An isoleucine flanked by lysines sits on a strand of the target, an archaeal DUF167 domain-containing protein. The site around it spans neighbouring strands and a serine-rich loop.

The target's sequence is: MKIKIKVHSNSSQEKINKIDDNFYEVWLKEKPIDNKANLKIQQMLKEYFSCDVKIKSGFSSKIKILELIA

The starting design, an 86-residue helical minibinder, is: SSYAEELARLLKENKKIAEKVLAKLREAVKKGDAKLFKEFLKEGDRLLAESNPISDEFQLELAEDMFDLMDQFDAVMAAAGLSSSQ

Backbone model:
């Protein structure tokens, strides 16, 4: 199952907001430096969905496509 | 403003590049060509990153089209009994 996310880096808070069945907004405190932000995103989404998550596209973009791995 | 005009010009250019990338992805789906698909998925990924300062709407539209083509490619590879690792 794939989802799209819009990432808001350098935020004062960490949260996930469901926009649609396959689209979420994610706020994180980390700067938009891909390495740290992407790891944090995967950790946050793993906890949210209770499954592994892999970035499939948008590695350096605020709009990302991810796969939920059951 | 001249800033807004520059962004509009860059957006028009990015839309042209996106059309070419999406056309290649569609070709790869039609042919079941995993190498071609992987190549132009990387190009779409680069265009998404370059578009960060330009337009959220463009990025969302491009990502939606890439999302749909990734699903279509996965279905083609599954029907052919091949692994789709995209």
């Amino acid at each position: 199952m794939k989802i799209k996310i819009k990432v808001h880096s350098n935020s004062s808070q960490e949260k996930i907001n469901k926009i649609d069945d396959n689209f979420y907004e994610v706020w994180l405190k980390e700067k938009p430096i891909d390495n740290k932000a992407n790891l944090k995103i995967q950790q946050m989404l793993k906890e949210y969905f209770s499954c592994d998550v892999k970035i499939k596209s948008g590695f350096s973009s605020k709009i990302k496509i991810l796969e939920l791995i059951a | 403003s001249s800033y807004a005009e520059e962004l509009a010009r860059l957006l028009k250019e990015n839309k042209k590049i996106a059309e070419k990338v999406l056309a290649k992805l569609r070709e790869a789906v039609k042919k079941g060509d995993a190498k071609l698909f992987k190549e132009f998925l990387k190009e779409g990924d680069r265009l998404l990153a370059e578009s960060n300062p330009i337009s959220d709407e463009f990025q969302l539209e491009l990502a939606e089209d890439m999302f749909d083509l990734m699903d279509q490619f996965d279905a083609v590879m599954a029907a052919a009994g091949l692994s789709s690792s995209q």

That isoleucine is target I63. Binder helix 3 lies across it, reaching target I65, K2, K4 and K6 as well, while helix 2 follows target S57 to K62. Every structure and outcome here is a computed prediction, and none has been checked by experiment. Each candidate is made from the template, meaning the best design so far.

What does A63D, in binder helix 3, do? Predicted affinity falls sharply. Binder A63 only grazes target K4, I63 and I65, and with aspartate the complex can no longer be modelled with confidence. A charge probably sits badly beside the isoleucines, where it would have to shed water, even with a lysine nearby.

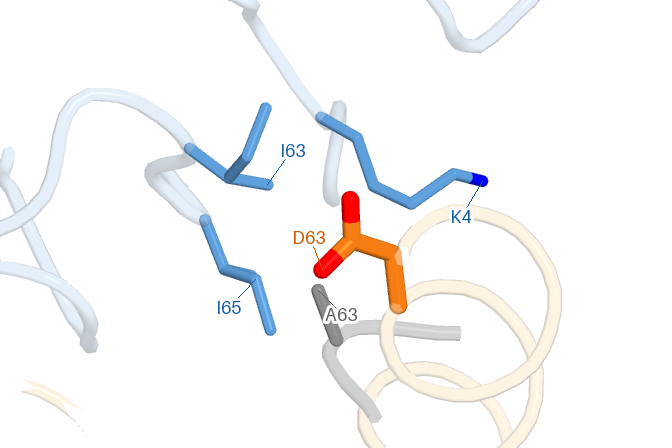
A63D is laid onto the template's pose near target K4, I63 and I65, with the old side chain gray, the new one orange and target residues blue. Dashes in these pictures mark polar contacts in a single prediction; the text counts only contacts that most of the models share.

How does D74P, farther along helix 3, fare? It is expected to be a weaker binder. D74 forms a salt bridge with target K2, whereas the candidate has no reliable placement. Proline removes the charge and lacks the backbone NH that a helix uses for hydrogen bonding, so either loss could be responsible.

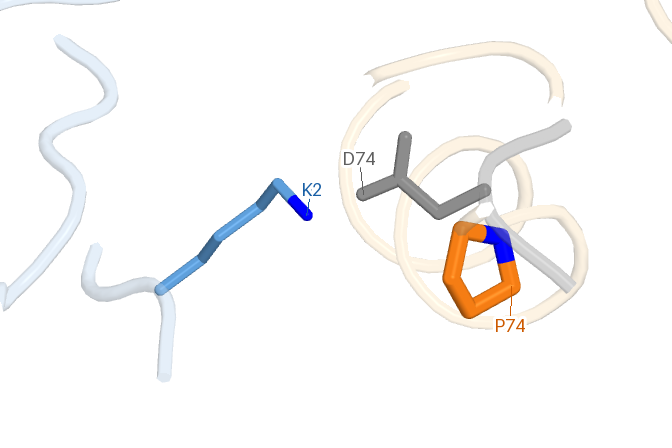
D74P is shown beside target K2.

What if D56Q and F67Y are made together in helix 3? The pair comes out behind in the prediction. Binder D56 forms salt bridges with target K6 and K62, and F67 rests against target K2, I3, K4 and I65. How the candidate docks is uncertain. One edit removes a charge and the other adds a hydroxyl to a packed ring, and their effects cannot be separated.

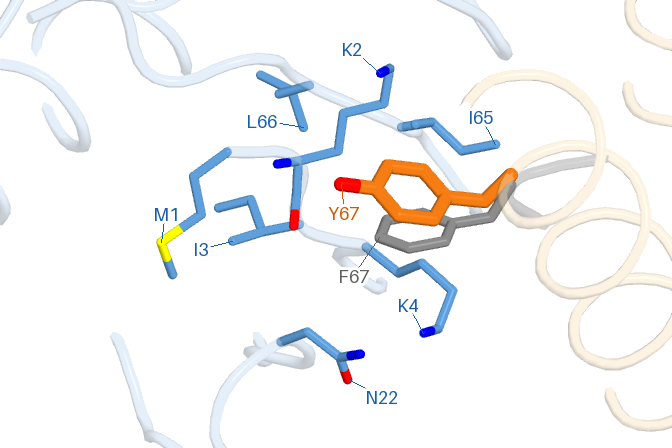
F67Y is overlaid on the template's pose among target residues including K2, I3, K4 and I65.

What follows from D45P, in helix 2? The modelled interaction gets weaker. Binder D45 lies against target S57 and hydrogen-bonds to it and to the backbone of G58. Proline cannot reproduce those side-chain bonds and may distort the helix, and no convincing complex emerges.

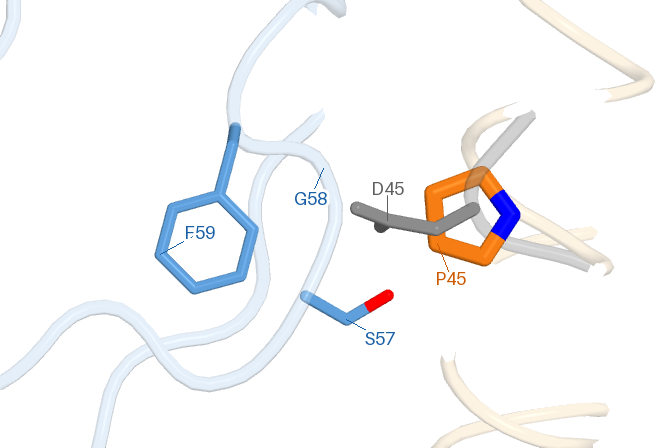
D45P is laid onto the template's pose beside target S57, G58 and F59.

How does D56A compare with the template? Predicted affinity falls. Alanine cannot pair with target K6 and K62 as the aspartate does, and the binder's position becomes unclear. Because this edit comes alone, it suggests that the acidic side chain helps hold this end of helix 3 in place.

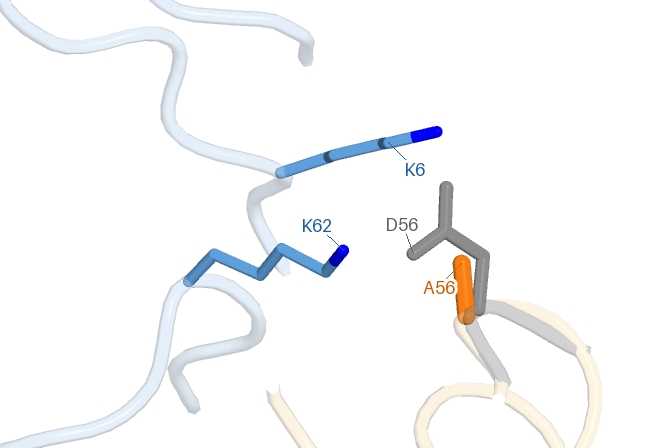
D56A appears with target K6 and K62.

What is the effect of D71N, in helix 3? Predicted affinity rises sharply, and this candidate becomes the template. The salt bridge from D71 to target K2 gives way to a glancing contact. Elsewhere, binder F67 gains packing against target N22, and binder D74 comes near the similarly charged target E67. These contacts do not readily explain the gain. Possibly D74 is partner enough for K2, and another acid nearby costs more in repulsion and lost hydration than it returns.

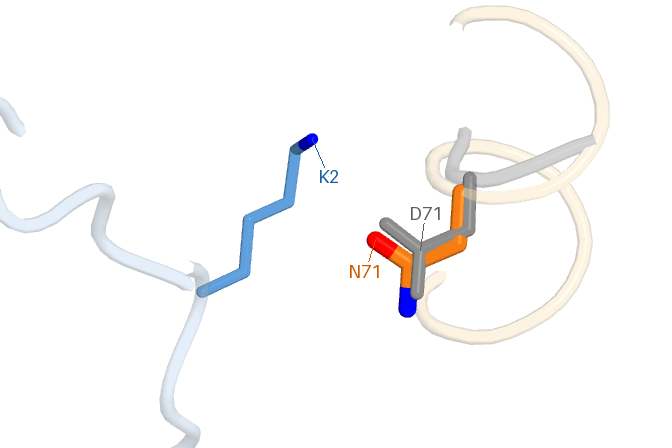
D71N is shown next to target K2.

What happens with A49L in helix 2 plus D56P in helix 3? This candidate is expected to be a much weaker binder. In the template, A49 sits against target S60 and D56 pairs with target K6 and K62. After the edits, no trustworthy arrangement is found. Leucine may crowd the target's loop, while proline removes a charge and constrains the backbone, but neither can be singled out.

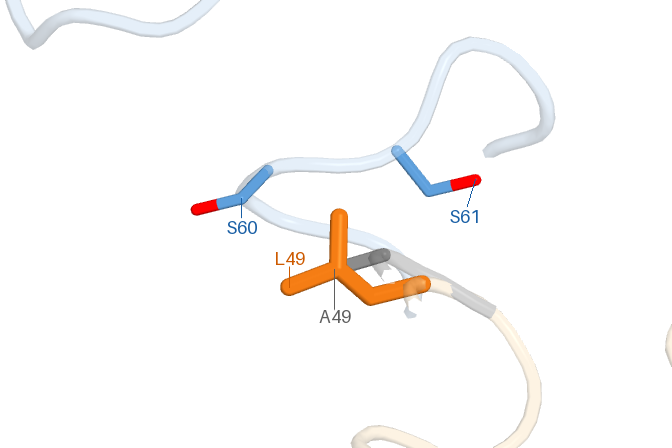
A49L is shown with target S60 and S61.

Where does Q59L, in helix 3, leave the design? It comes out ahead in the prediction and joins D71N in the template. Both side chains lie against target K62 and I63, but leucine probably makes a better nonpolar match for the isoleucine and the lysine's carbon chain. Nearby, binder N52 loses its hydrogen bond to the backbone of target S60 and settles against S61.

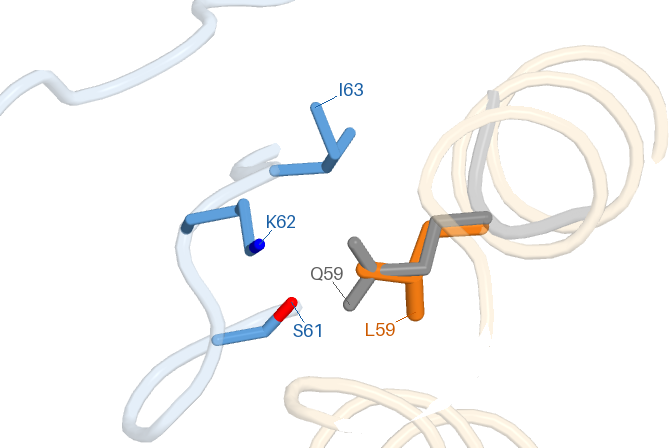
Q59L appears beside target S61, K62 and I63.

How does the prediction respond to E64D, in helix 3? Predicted affinity stays about level, and the template keeps E64. Either acid forms a salt bridge with target K4, so this pairing seems to tolerate a side chain one carbon shorter.

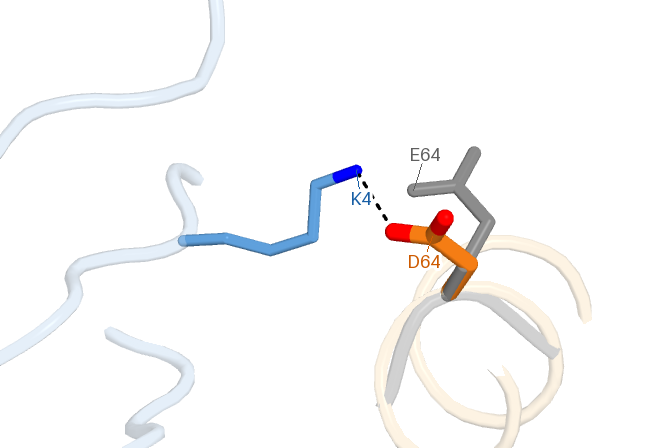
E64D is shown beside target K4.

What does N71D do, now that L59 is present? The modelled interaction gets much weaker. The light touch on target K2 becomes a salt bridge again, binder N52 loses its packing against target S61, and binder D74 is no longer close to target E67. Asparagine is thus preferred in both backgrounds, a reminder that a visible salt bridge need not be a net benefit.

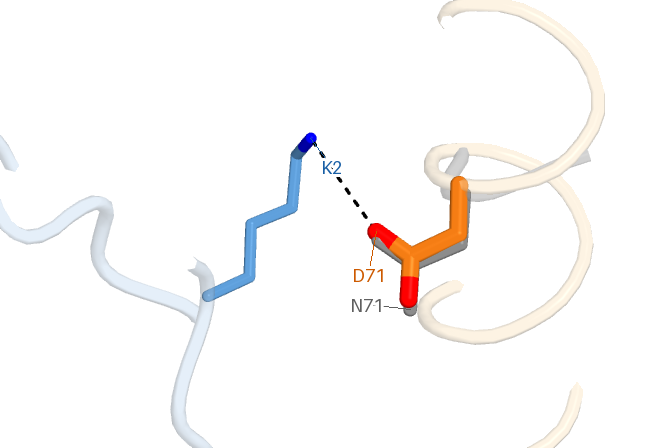
N71D appears with target K2.

How does E64Y fare? It comes out far behind in the prediction. Tyrosine lies against target K4 but cannot keep the glutamate's salt bridge. Since aspartate is tolerated here, the likely cause is the missing negative charge, although the ring's bulk may contribute.

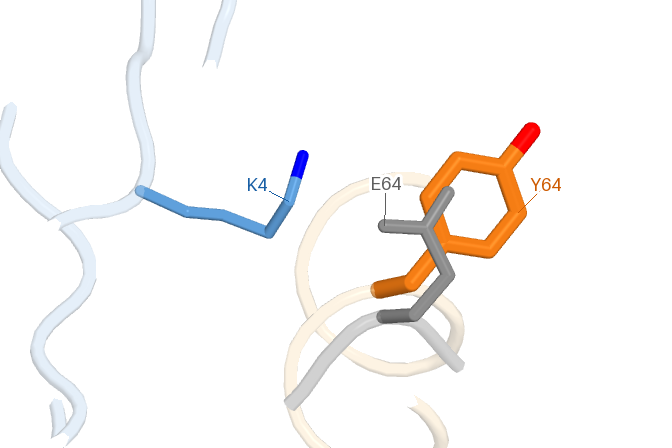
E64Y is shown next to target K4.

What comes of F67N? Predicted affinity falls steeply. The template's phenylalanine covers target K2, I3, K4, N22 and I65, while the candidate cannot be placed with any assurance. A small polar amide is probably a poor substitute on a patch made largely of isoleucines and the hydrocarbon stems of lysines.

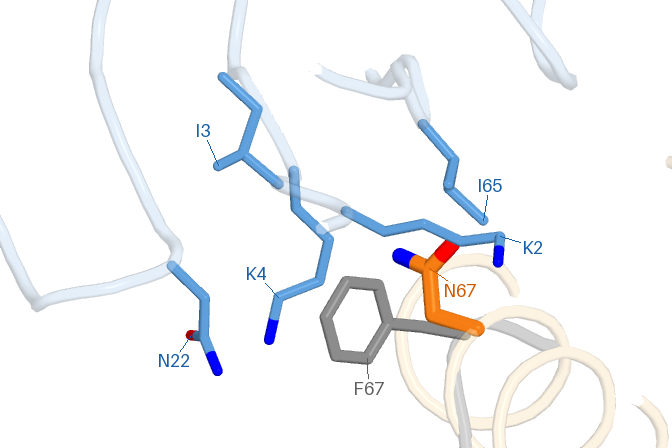
F67N is overlaid on the template's pose with target K2, I3, K4, N22 and I65.

What about L48E, in helix 2? A much weaker binder is expected. Leucine and glutamate alike only brush target S57, G58, S61 and I63, but the surroundings change. Binder D45 loses a hydrogen bond to the backbone of target F59, and binder L59 comes off target I63. In exchange, binder N52 bonds to the backbone of target S60 and binder E64 leans on target K4. A charge in this spot may unsettle the fit of both helices.

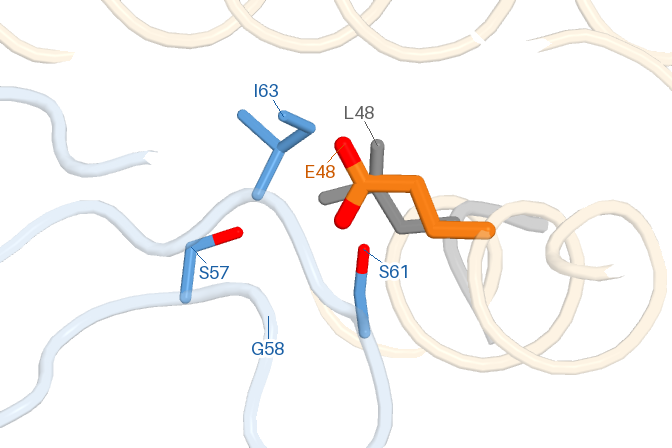
L48E is shown among target S57, G58, S61 and I63.

How do L60A and E64P, both in helix 3, perform together? The modelled interaction gets far weaker. Binder L60 nestles against target F23 and I63, and E64 pairs with target K4, but the candidate yields no dependable complex. Reduced nonpolar surface, a lost charge and a proline within the helix are all plausible causes that this pair cannot distinguish.

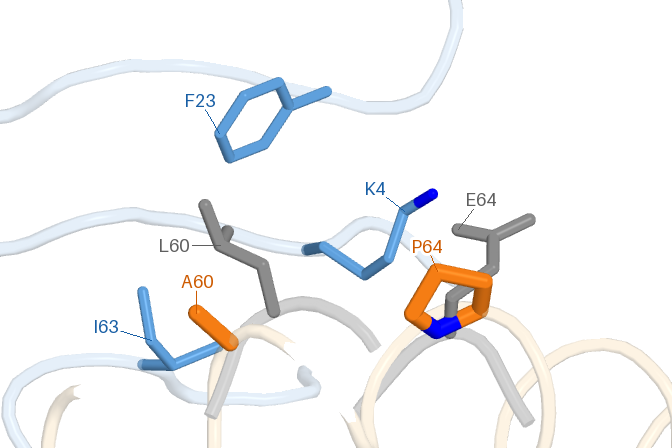
L60A and E64P are laid onto the template's pose near target K4, F23 and I63.

What happens when E64D is combined with F67I? Predicted affinity rises, and both edits enter the template. D64 keeps the salt bridge to target K4 and also packs against it. I67 retains the ring's contacts with target K2, I3, K4 and I65, though not N22. Binder L48 now rests on target S57 and hydrogen-bonds through its backbone to S61, and binder L60 reaches target K4. Since E64D alone makes little difference, the gain probably comes from F67I, by itself or in concert with D64. The smaller nonpolar side chain may let the helices seat more closely.

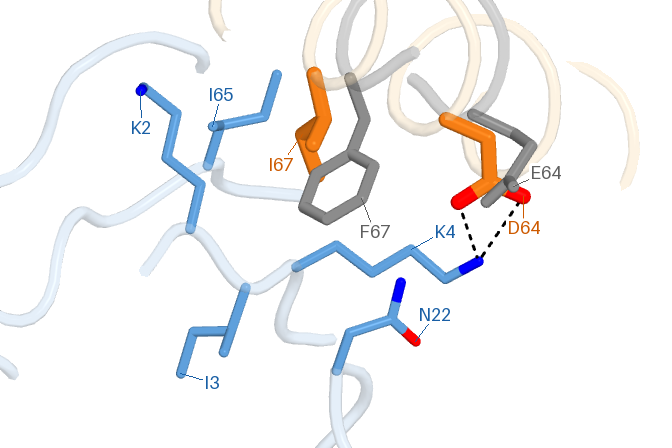
F67I and E64D appear with target K2, I3, K4, N22 and I65.

What results from K12E in helix 1 with M70I in helix 3? The candidate comes out behind in the prediction. Binder position 12 has no lasting contact with the target in either form. M70 spans target K2, K56 and I65, whereas isoleucine reaches only K56. Binder L48 also loses its packing against target S57, and binder N52 its hydrogen bonds with target K62. The shorter, branched side chain at 70 is the likelier cause, but an indirect effect of the charge reversal cannot be excluded.

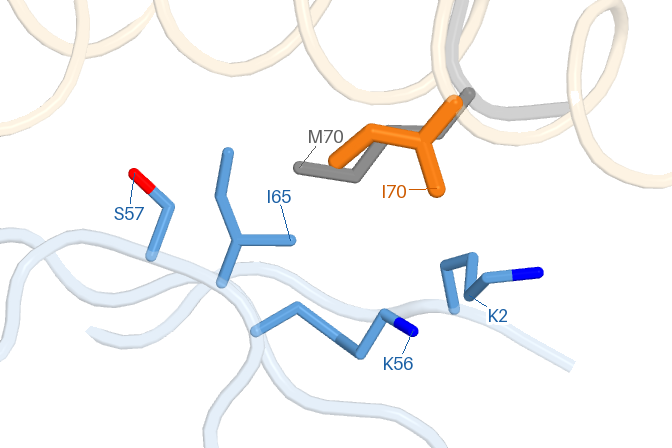
M70I is shown with target K2, K56, S57 and I65.

The best design overall carries Q59L, E64D, F67I and D71N. It comes out far ahead of the start in the prediction, and its interface is modelled with confidence.

Its sequence is: SSYAEELARLLKENKKIAEKVLAKLREAVKKGDAKLFKEFLKEGDRLLAESNPISDEFLLELADDMIDLMNQFDAVMAAAGLSSSQ

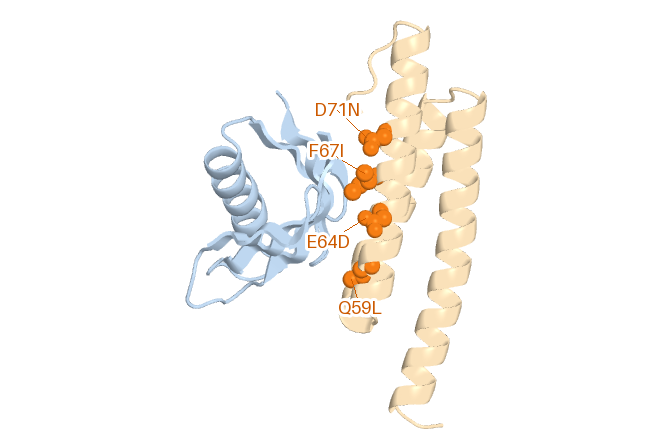
The whole final complex is shown with the target pale blue, the binder pale orange and the side chains that differ from the start as orange spheres.

For this target, the predictions favor a nonpolar stripe along binder helix 3. Leucines at 59 and 60 cover target I63, while a small alanine at 63, M66, a nonpolar residue at 67 and probably a long methionine at 70 gather around target I65. Isoleucine at 67, accompanied by D64, does best among the choices tried.

Beside that stripe, they favor acids at particular places: binder 56 for target K6 and K62, binder 64 for target K4 and, less certainly, binder 74 for target K2. Position 71 does better as a neutral asparagine, which hydrogen-bonds to target K2 in the final model. On helix 2, D45 and N52 supply hydrogen bonds to the target's loop, with nonpolar L48 and A49 between them.

The predictions argue against acids at binder 48, 63 and 71, a small polar residue at 67, and removing the charge at 56 or 64. Proline in either contacting helix is also best avoided, since every candidate containing it is expected to bind more weakly.